Mutating a nanobody against mouse acyl-coenzyme A thioesterase 10

The target is a HotDog ACOT-type domain of mouse mitochondrial acyl-coenzyme A thioesterase 10.

Target sequence: SYIEVLLPLGTDPELRDKYVTVQNTVRFGRILEDLDSLGVLVCYMHNHNHSTNMSLLSIVTVLVDKIDMCKHSLSPEQDIKFTGHVSWVGNTTMEVKMKMFQLHDDETYWPVLDATFVMVAQDSE

Starting nanobody, numbered sequentially along the chain: EVKLVESGGGLVQPGGSLRLSCAASGGSYNTLYMGWYRQTPGKQRDLVADITRNGRTNYGDSVKGRFTISRDNTKNTVYLQMNSLKPEDTAVYYCARLEVHLFPGHFDPTLYWGQGTQVTVSS

Predicted starting complex, target first:
């Protein structure tokens, strides 16, 4: 159920232009949309691995429980790594914990954000 | 664009072994999993095995203990070692790869399929 997604802000200038303002800051609204999309992917992969019939379920975010910014600001020119996993499963709900890391000058990823989303699986019919 | 090429299928006697290979070109750092599905005429594709980017494996119940999925990241290739083959394993085997395409504010998963390779287990 663990997922990593790399957003190559450092190596893809065309993509970077879509995330970065004219003031050279990262558009945090786009990051929030990416986190929502990641939450859906995490739940989808969890359900795919555990059920032959779960493809009929739709998954939506119903609660953003927590978003914690770490001490580092987002760099517009460094790759971002998203990670996510299901941390808890209820009857129709899943808790998804997500993290963001950014590549630092020493070529290692440093934490920049932790998020916890609550997702609900619904009958798509 | 991701292209997948399967190889290694063929005719084999019951109890025999085959090794399937799936080479990928055009993939990215954002592959969520690679795997194998199989299909007999008139039925849906069934999961045989998959392997995630971090090496976690998953197997269908009917092949567990007999089939082993593995990968070689330097060749961008995934393998399916099929041992103790049974007539029930006869099917077209498809390689699958789940890639995440990046759009501003949206991660778009796309499942890519190979053309399939026939495996026939018969006396």
């Amino acid at each position: 159920s663990y997922i990593e997604v790399l957003l190559p802000l450092g190596t893809d200038p065309e993509l970077r232009d879509k995330y970065v303002t004219v003031q050279n800051t990262v558009r945090f609204g786009r990051i929030l949309e990416d986190l929502d999309s990641l939450g859906v992917l995490v739940c989808y992969m969890h359900n795919h691995n555990h059920s032959t019939n779960m493809s009929l379920l739709s998954i939506v975010t119903v609660l953003v429980d927590k978003i914690d910014m770490c001490k580092h600001s987002l760099s517009p020119e460094q790759d971002i790594k998203f990670t996510g996993h299901v941390s808890w499963v209820g009857n129709t709900t899943m808790e998804v914990k997500m993290k963001m890391f950014q590549l630092h000058d020493d070529e290692t990823y440093w934490p920049v954000l932790d998020a916890t989303f609550v997702m609900v699986a619904q009958d798509s019919e | 664009e991701v292209k997948l090429v399967e190889s290694g299928g063929g005719l084999v006697q019951p109890g025999g072994s085959l090794r399937l290979s799936c080479a990928a070109s055009g993939g990215s750092y954002n592959t969520l999993y690679m795997g194998w599905y199989r299909q007999t005429p008139g039925k849906q594709r069934d999961l045989v095995a998959d392997i995630t980017r971090n090496g976690r494996t998953n197997y269908g119940d009917s092949v567990k203990g007999r089939f082993t999925i593995s990968r070689d990241n330097t060749k961008n290739t995934v393998y399916l070692q099929m041992n103790s083959l049974k007539p029930e394993d006869t099917a077209v085997y498809y390689c699958a790869r789940l890639e995440v395409h990046l759009f501003p504010g949206h991660f778009d998963p796309t499942l890519y399929w190979g053309q399939g390779t026939q495996v026939t287990v018969s006396s």

All structures and outcomes here are computed predictions, not measurements.

The starting nanobody is the first working design, and its CDR3 residue L98 rests on target M45. Where does the L98F mutant stand against it?

Prediction: About level, so L98 stays. F98 also meets target M45, suggesting that either hydrophobic side chain serves.

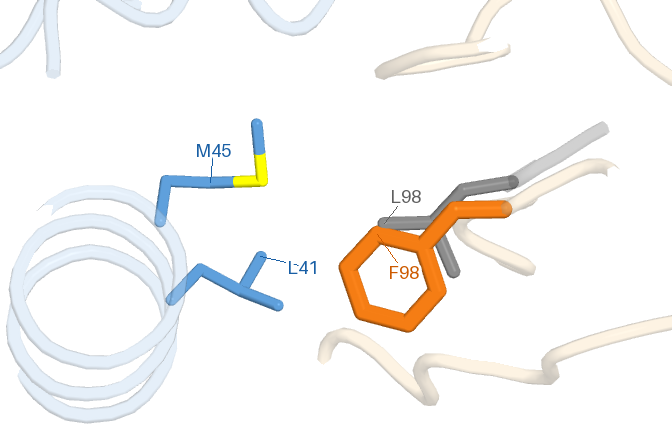
L98F near target L41 and M45, with the old side chain gray, the new one orange and target residues blue. Throughout, dashed lines are the polar contacts of just the one model drawn; some don't hold up in repeat predictions, and the text doesn't count them.

In CDR3, the backbone of H106 hydrogen-bonds to target D34. Is binding better after H106G, or not?

Prediction: It is worse, and no reliable pose emerges. Glycine can still make a backbone bond, so that contact alone does not explain the loss.

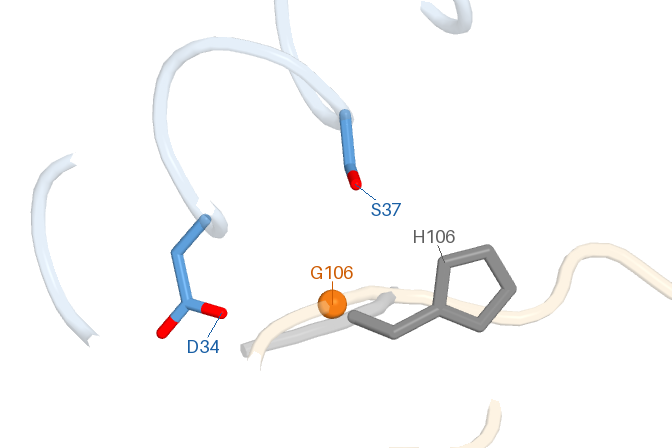
H106G beside target D34 and S37.

N30 in CDR1 touches target V5 and L6. In CDR3, G105 bonds to target Y19 and D34, H106 bonds to target D34, and P109 lies against target L41. Is N30Y/G105R/H106Y/P109D an upgrade or a downgrade?

Prediction: A large downgrade, with an uncertain pose. Added bulk or a charge beside leucine may hurt, but no single mutation can be blamed.

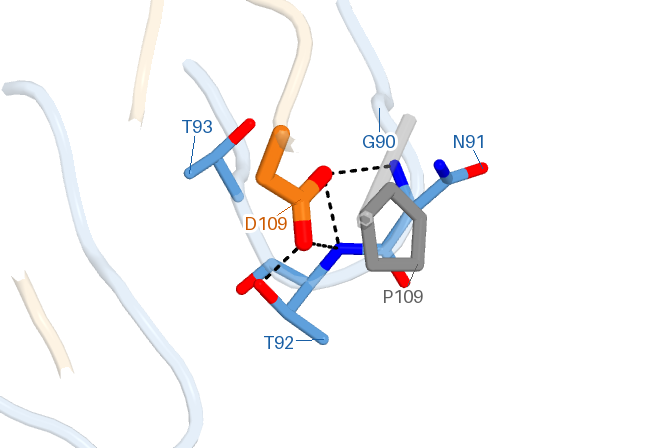
P109D near target G90, N91, T92 and T93, with the old binder overlaid on the new pose.

Y33 in CDR1 touches target M45, while F107 in CDR3 nestles among target V5, D34, S37, L38, L41 and F82. Where does Y33F/H106G/F107Y/P109L stand?

Prediction: Far behind the working design, with no dependable pose. A tyrosine hydroxyl may suit that largely hydrophobic pocket poorly, though it is not tested alone.

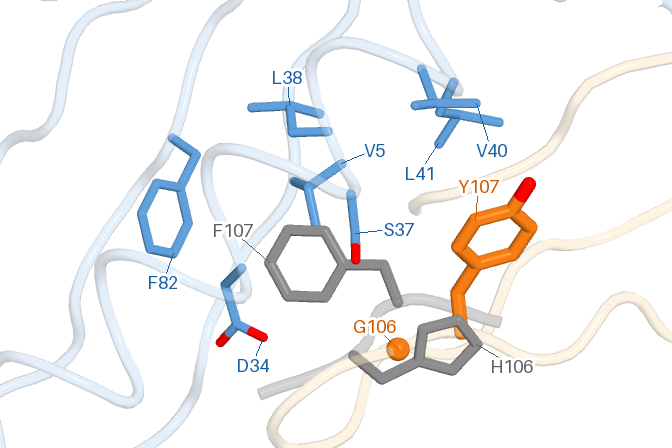
F107Y and H106G with target V5, D34, S37, L38, V40, L41 and F82.

R56 in CDR2 grazes target Y2. In CDR3, L102 touches target L7, P8 and L15, and P104 touches target K18 and R30. Is binding better after R56A/L102M/P104I/F107M?

Prediction: About unchanged, so none is kept. A56 has no steady partner, M102 meets target V5 and L7, and I104 meets target K18. M107 loses a backbone bond to target S37 but keeps phenylalanine's packing partners, suggesting that the pocket accepts a flexible hydrophobic chain.

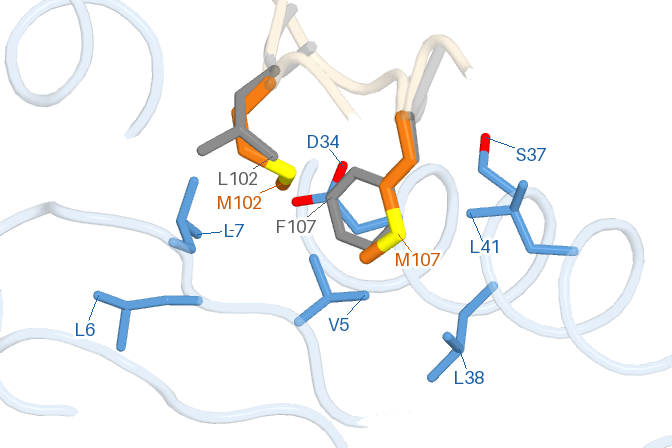
F107M and L102M with target V5, L6, L7, D34, S37, L38 and L41.

Unlike N30, F107 and P109, D50 in CDR2 has no steady target contact. Is N30I/D50S/F107Y/P109V an upgrade or a downgrade?

Prediction: A large downgrade, and the pose is unreliable. Three contact residues change together, leaving the cause open.

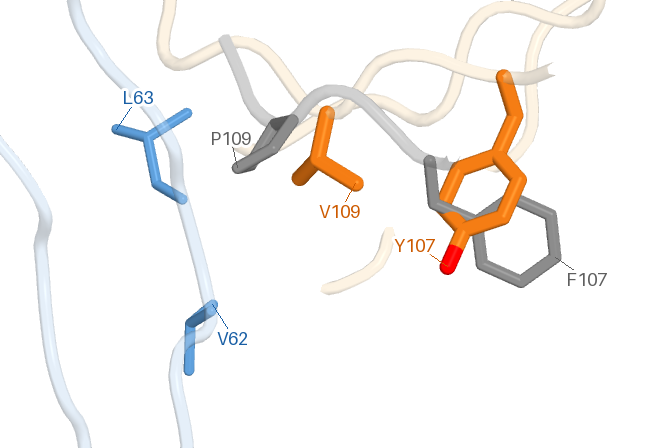
F107Y and P109V near target V62 and L63, with the old binder overlaid on the new pose.

Besides its packing, N30 hydrogen-bonds to the backbone of target L6. Where does N30W alone stand?

Prediction: Far behind, with no trustworthy pose. A small amide probably fits against this backbone in a way that a bulky indole cannot.

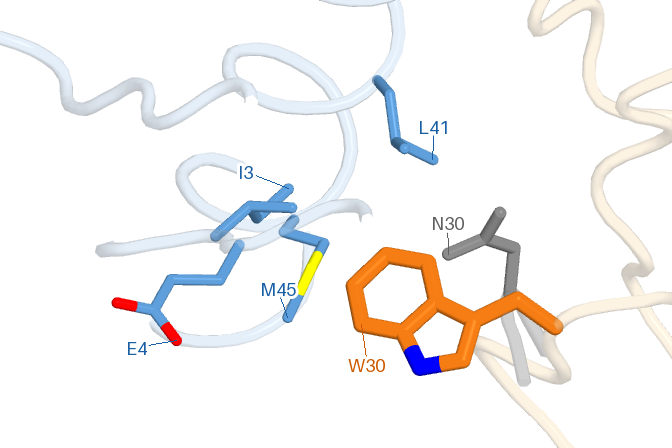
N30W near target I3, E4, L41 and M45, with the old binder overlaid on the new pose.

The ring of Y33 leans on M45 in a target helix. Is binding better after Y33L?

Prediction: About the same, so Y33 stays. L33 still touches target M45, while binder L47 and D50 gain contacts with target H48. The ring seems dispensable.

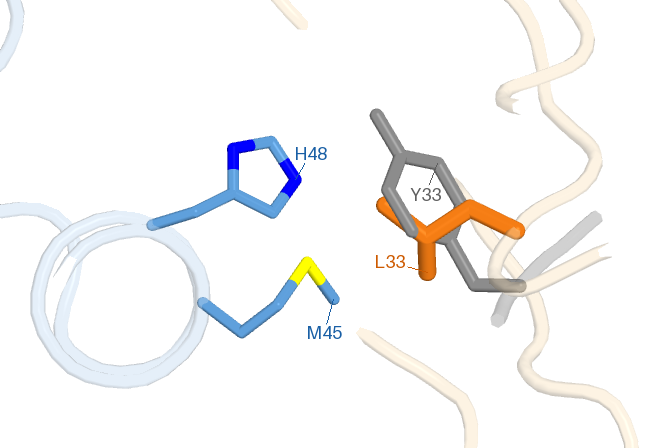
Y33L beside target M45 and H48.

Y29 in CDR1 rests on target L6, and P104 on target K18 and R30. Is Y29P/P104G an upgrade or a downgrade?

Prediction: A large downgrade, without a settled pose. Both mutations alter backbone freedom and may disturb their loops.

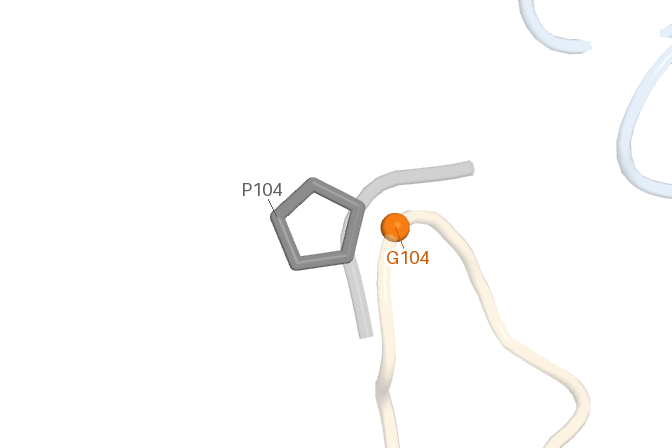
P104G, with the old binder overlaid on the new pose and no target residue near enough to draw.

F103, next to P104 in CDR3, only brushes target Y19 and D34. Where does F103Y/P104G stand?

Prediction: Behind, with a doubtful pose. Losing proline's rigidity may be costly in this version of the loop, although P104G is not isolated.

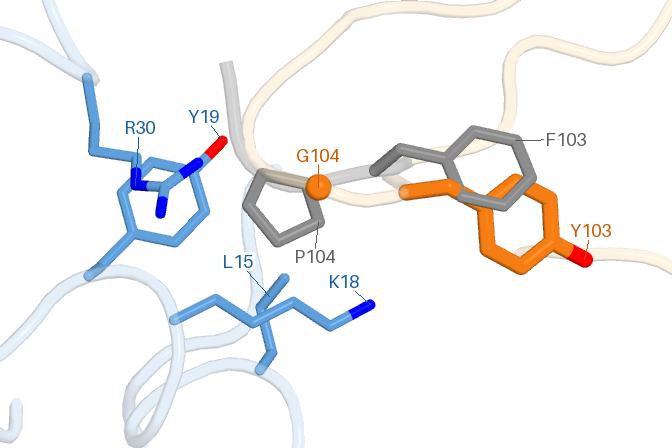
P104G and F103Y with target L15, K18, Y19 and R30.

R53 in CDR2 skims target E4, and L111 in CDR3 has no steady partner, while Y33 and H106 contact target M45 and D34 respectively. Is binding better after Y33F/R53S/H106G/L111Q?

Prediction: It is worse, and the new contacts are uncertain. H106G, unfavorable alone, may contribute.

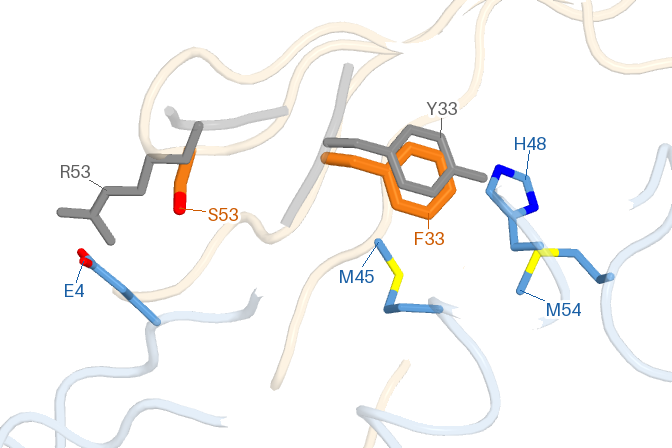
Y33F and R53S with target E4, M45, H48 and M54.

Y33 still meets target M45, R56 grazes target Y2, P104 touches target K18 and R30, and H106 bonds to target D34. Is Y33F/R56E/P104G/H106G an upgrade or a downgrade?

Prediction: An upgrade, and all four mutations enter the working design. F33 keeps target M45, and E56 has no steady contact. The backbones of G104 and G106 bond to target R30 and D34 respectively. Each glycine has appeared without the other only in losing mutants, so together they may let the loop settle differently, though R56E or Y33F could also matter.

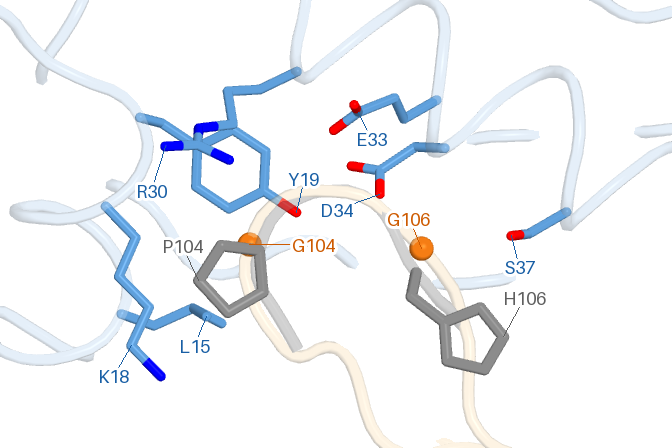
P104G and H106G with target L15, K18, Y19, R30, E33, D34 and S37.

Y29 now rests on target P8, and F103 lightly touches target L15 and K18. Where does Y29P/F103Y stand against the new working design?

Prediction: Ahead, and both are kept. P29 has no steady contact, while the Y103 backbone bonds to target K18. Elsewhere F33 reaches target H48 and N58 bonds to target N49, so the benefit may be indirect.

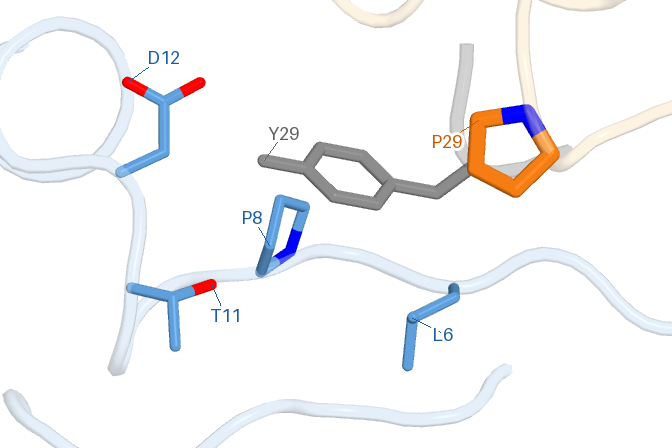
Y29P near target L6, P8, T11 and D12.

N54 in CDR2 just reaches target Y2, and G106 bonds to target D34. Is binding better after N54L/G106H?

Prediction: It is far worse, with no reliable pose. This fits the idea that G104 and G106 work as a pair, but N54L may share the blame.

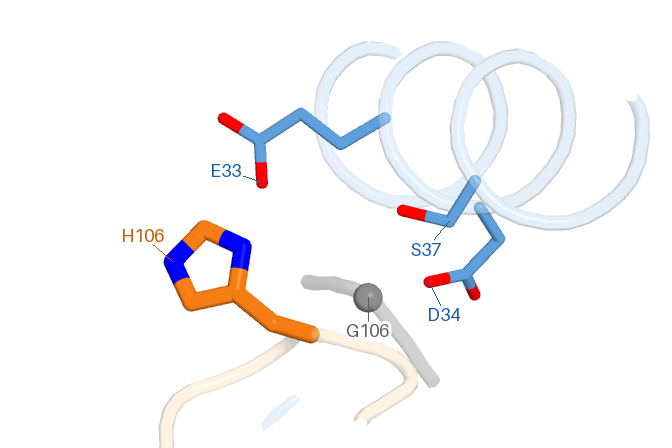
G106H beside target E33, D34 and S37.

N30 still holds the backbone of target L6, and P109 touches target L41 and L56. Is N30F/P109M an upgrade or a downgrade?

Prediction: A large downgrade, with an unresolved pose. As with N30W, replacing the amide with a ring could be enough to explain it.

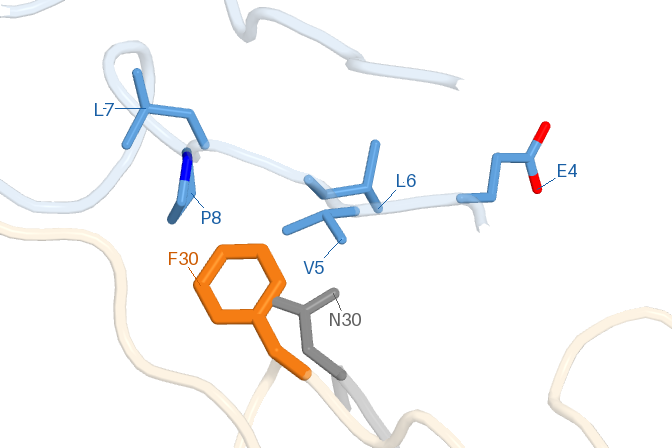
N30F beside target E4, V5, L6, L7 and P8.

Y103 bonds through its backbone to target K18. Where does the reversal Y103F stand?

Prediction: About level, so Y103 stays. F103 makes the same bond. The hydroxyl appears unnecessary, which points to Y29P as the likelier source of their joint gain.

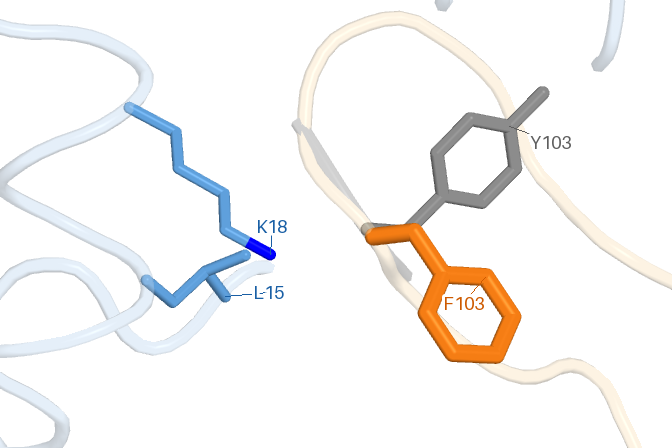
Y103F beside target L15 and K18.

L98 now makes only glancing contact with target Y44 and M45. Is binding better after L98M?

Prediction: Slightly better, and the mutation is kept. M98 settles against target Y44, perhaps because its longer, unbranched chain reaches the ring more easily.

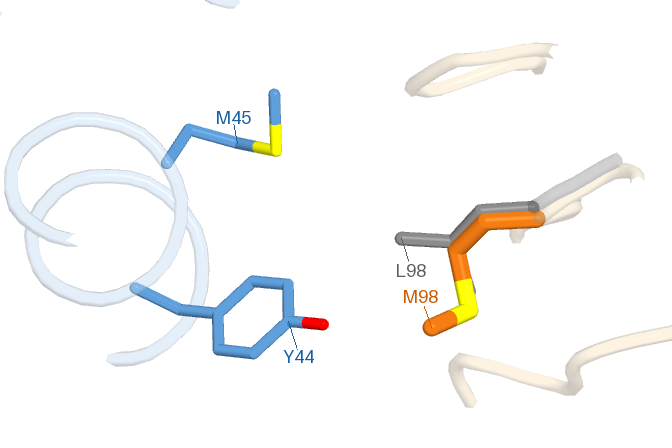
L98M beside target Y44 and M45.

N58 in CDR2 bonds to target N49, and G104 skims target L15, K18, Y19 and R30. F107 fills its pocket, and P109 touches target L41. Is N58Q/G104V/F107H/P109Y an upgrade or a downgrade?

Prediction: A large downgrade, with no dependable pose. Polar histidine in the pocket and a lost glycine are plausible causes, but neither is isolated.

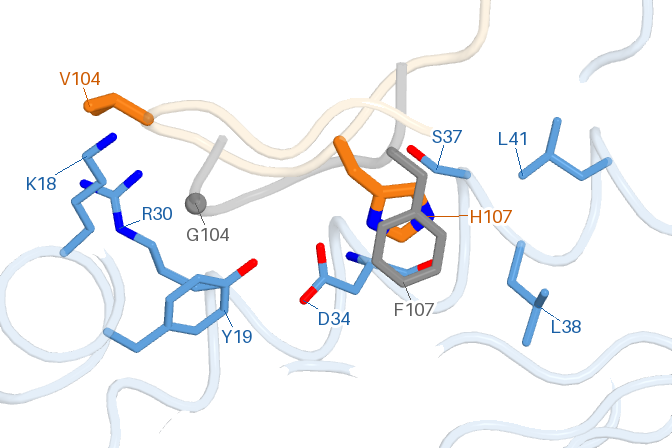
F107H and G104V with target K18, Y19, R30, D34, S37, L38 and L41.

The best design carries Y29P, Y33F, R56E, L98M, F103Y, P104G and H106G. It is predicted to bind far better than the start, with moderate confidence in its modelled interface.

Final sequence: EVKLVESGGGLVQPGGSLRLSCAASGGSPNTLFMGWYRQTPGKQRDLVADITRNGETNYGDSVKGRFTISRDNTKNTVYLQMNSLKPEDTAVYYCARMEVHLYGGGFDPTLYWGQGTQVTVSS

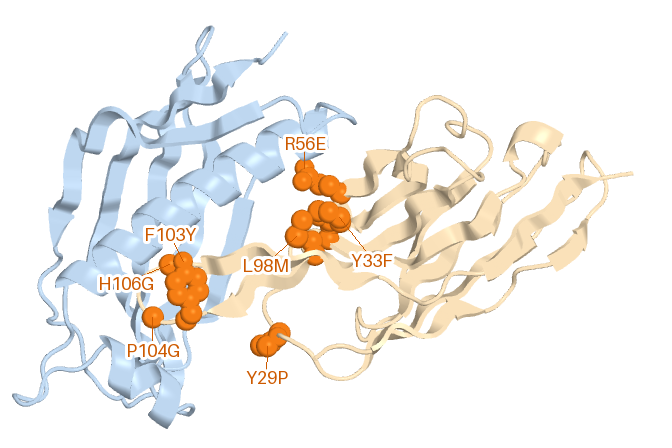
The final complex, with the target pale blue, the binder pale orange and side chains that differ from the start as orange spheres.

The predictions favor a hydrophobic side chain at binder position 107, in the pocket lined by target V5, L38, L41 and F82, and asparagine at binder position 30 to bond with the backbone of target L6. Nonpolar packing surrounds these anchors: L32 and F33 on target M45, M98 on target Y44, V100 and P109 on target L41, and L102 on target L7 and L15. CDR2 supplies polar side chains, with D50 bonding to target H48, N54 to the backbone of target Y2, and E56 and N58 to target N49. Near target R30 and D34, the favored loop has glycines from 104 to 106 and bonds through its backbone.

The predictions argue against bulky or hydrophobic replacements for binder N30, and against glycine at only one of positions 104 and 106. More polar rings at 107 and replacements for P109 also look risky, although that evidence comes only from combined mutations.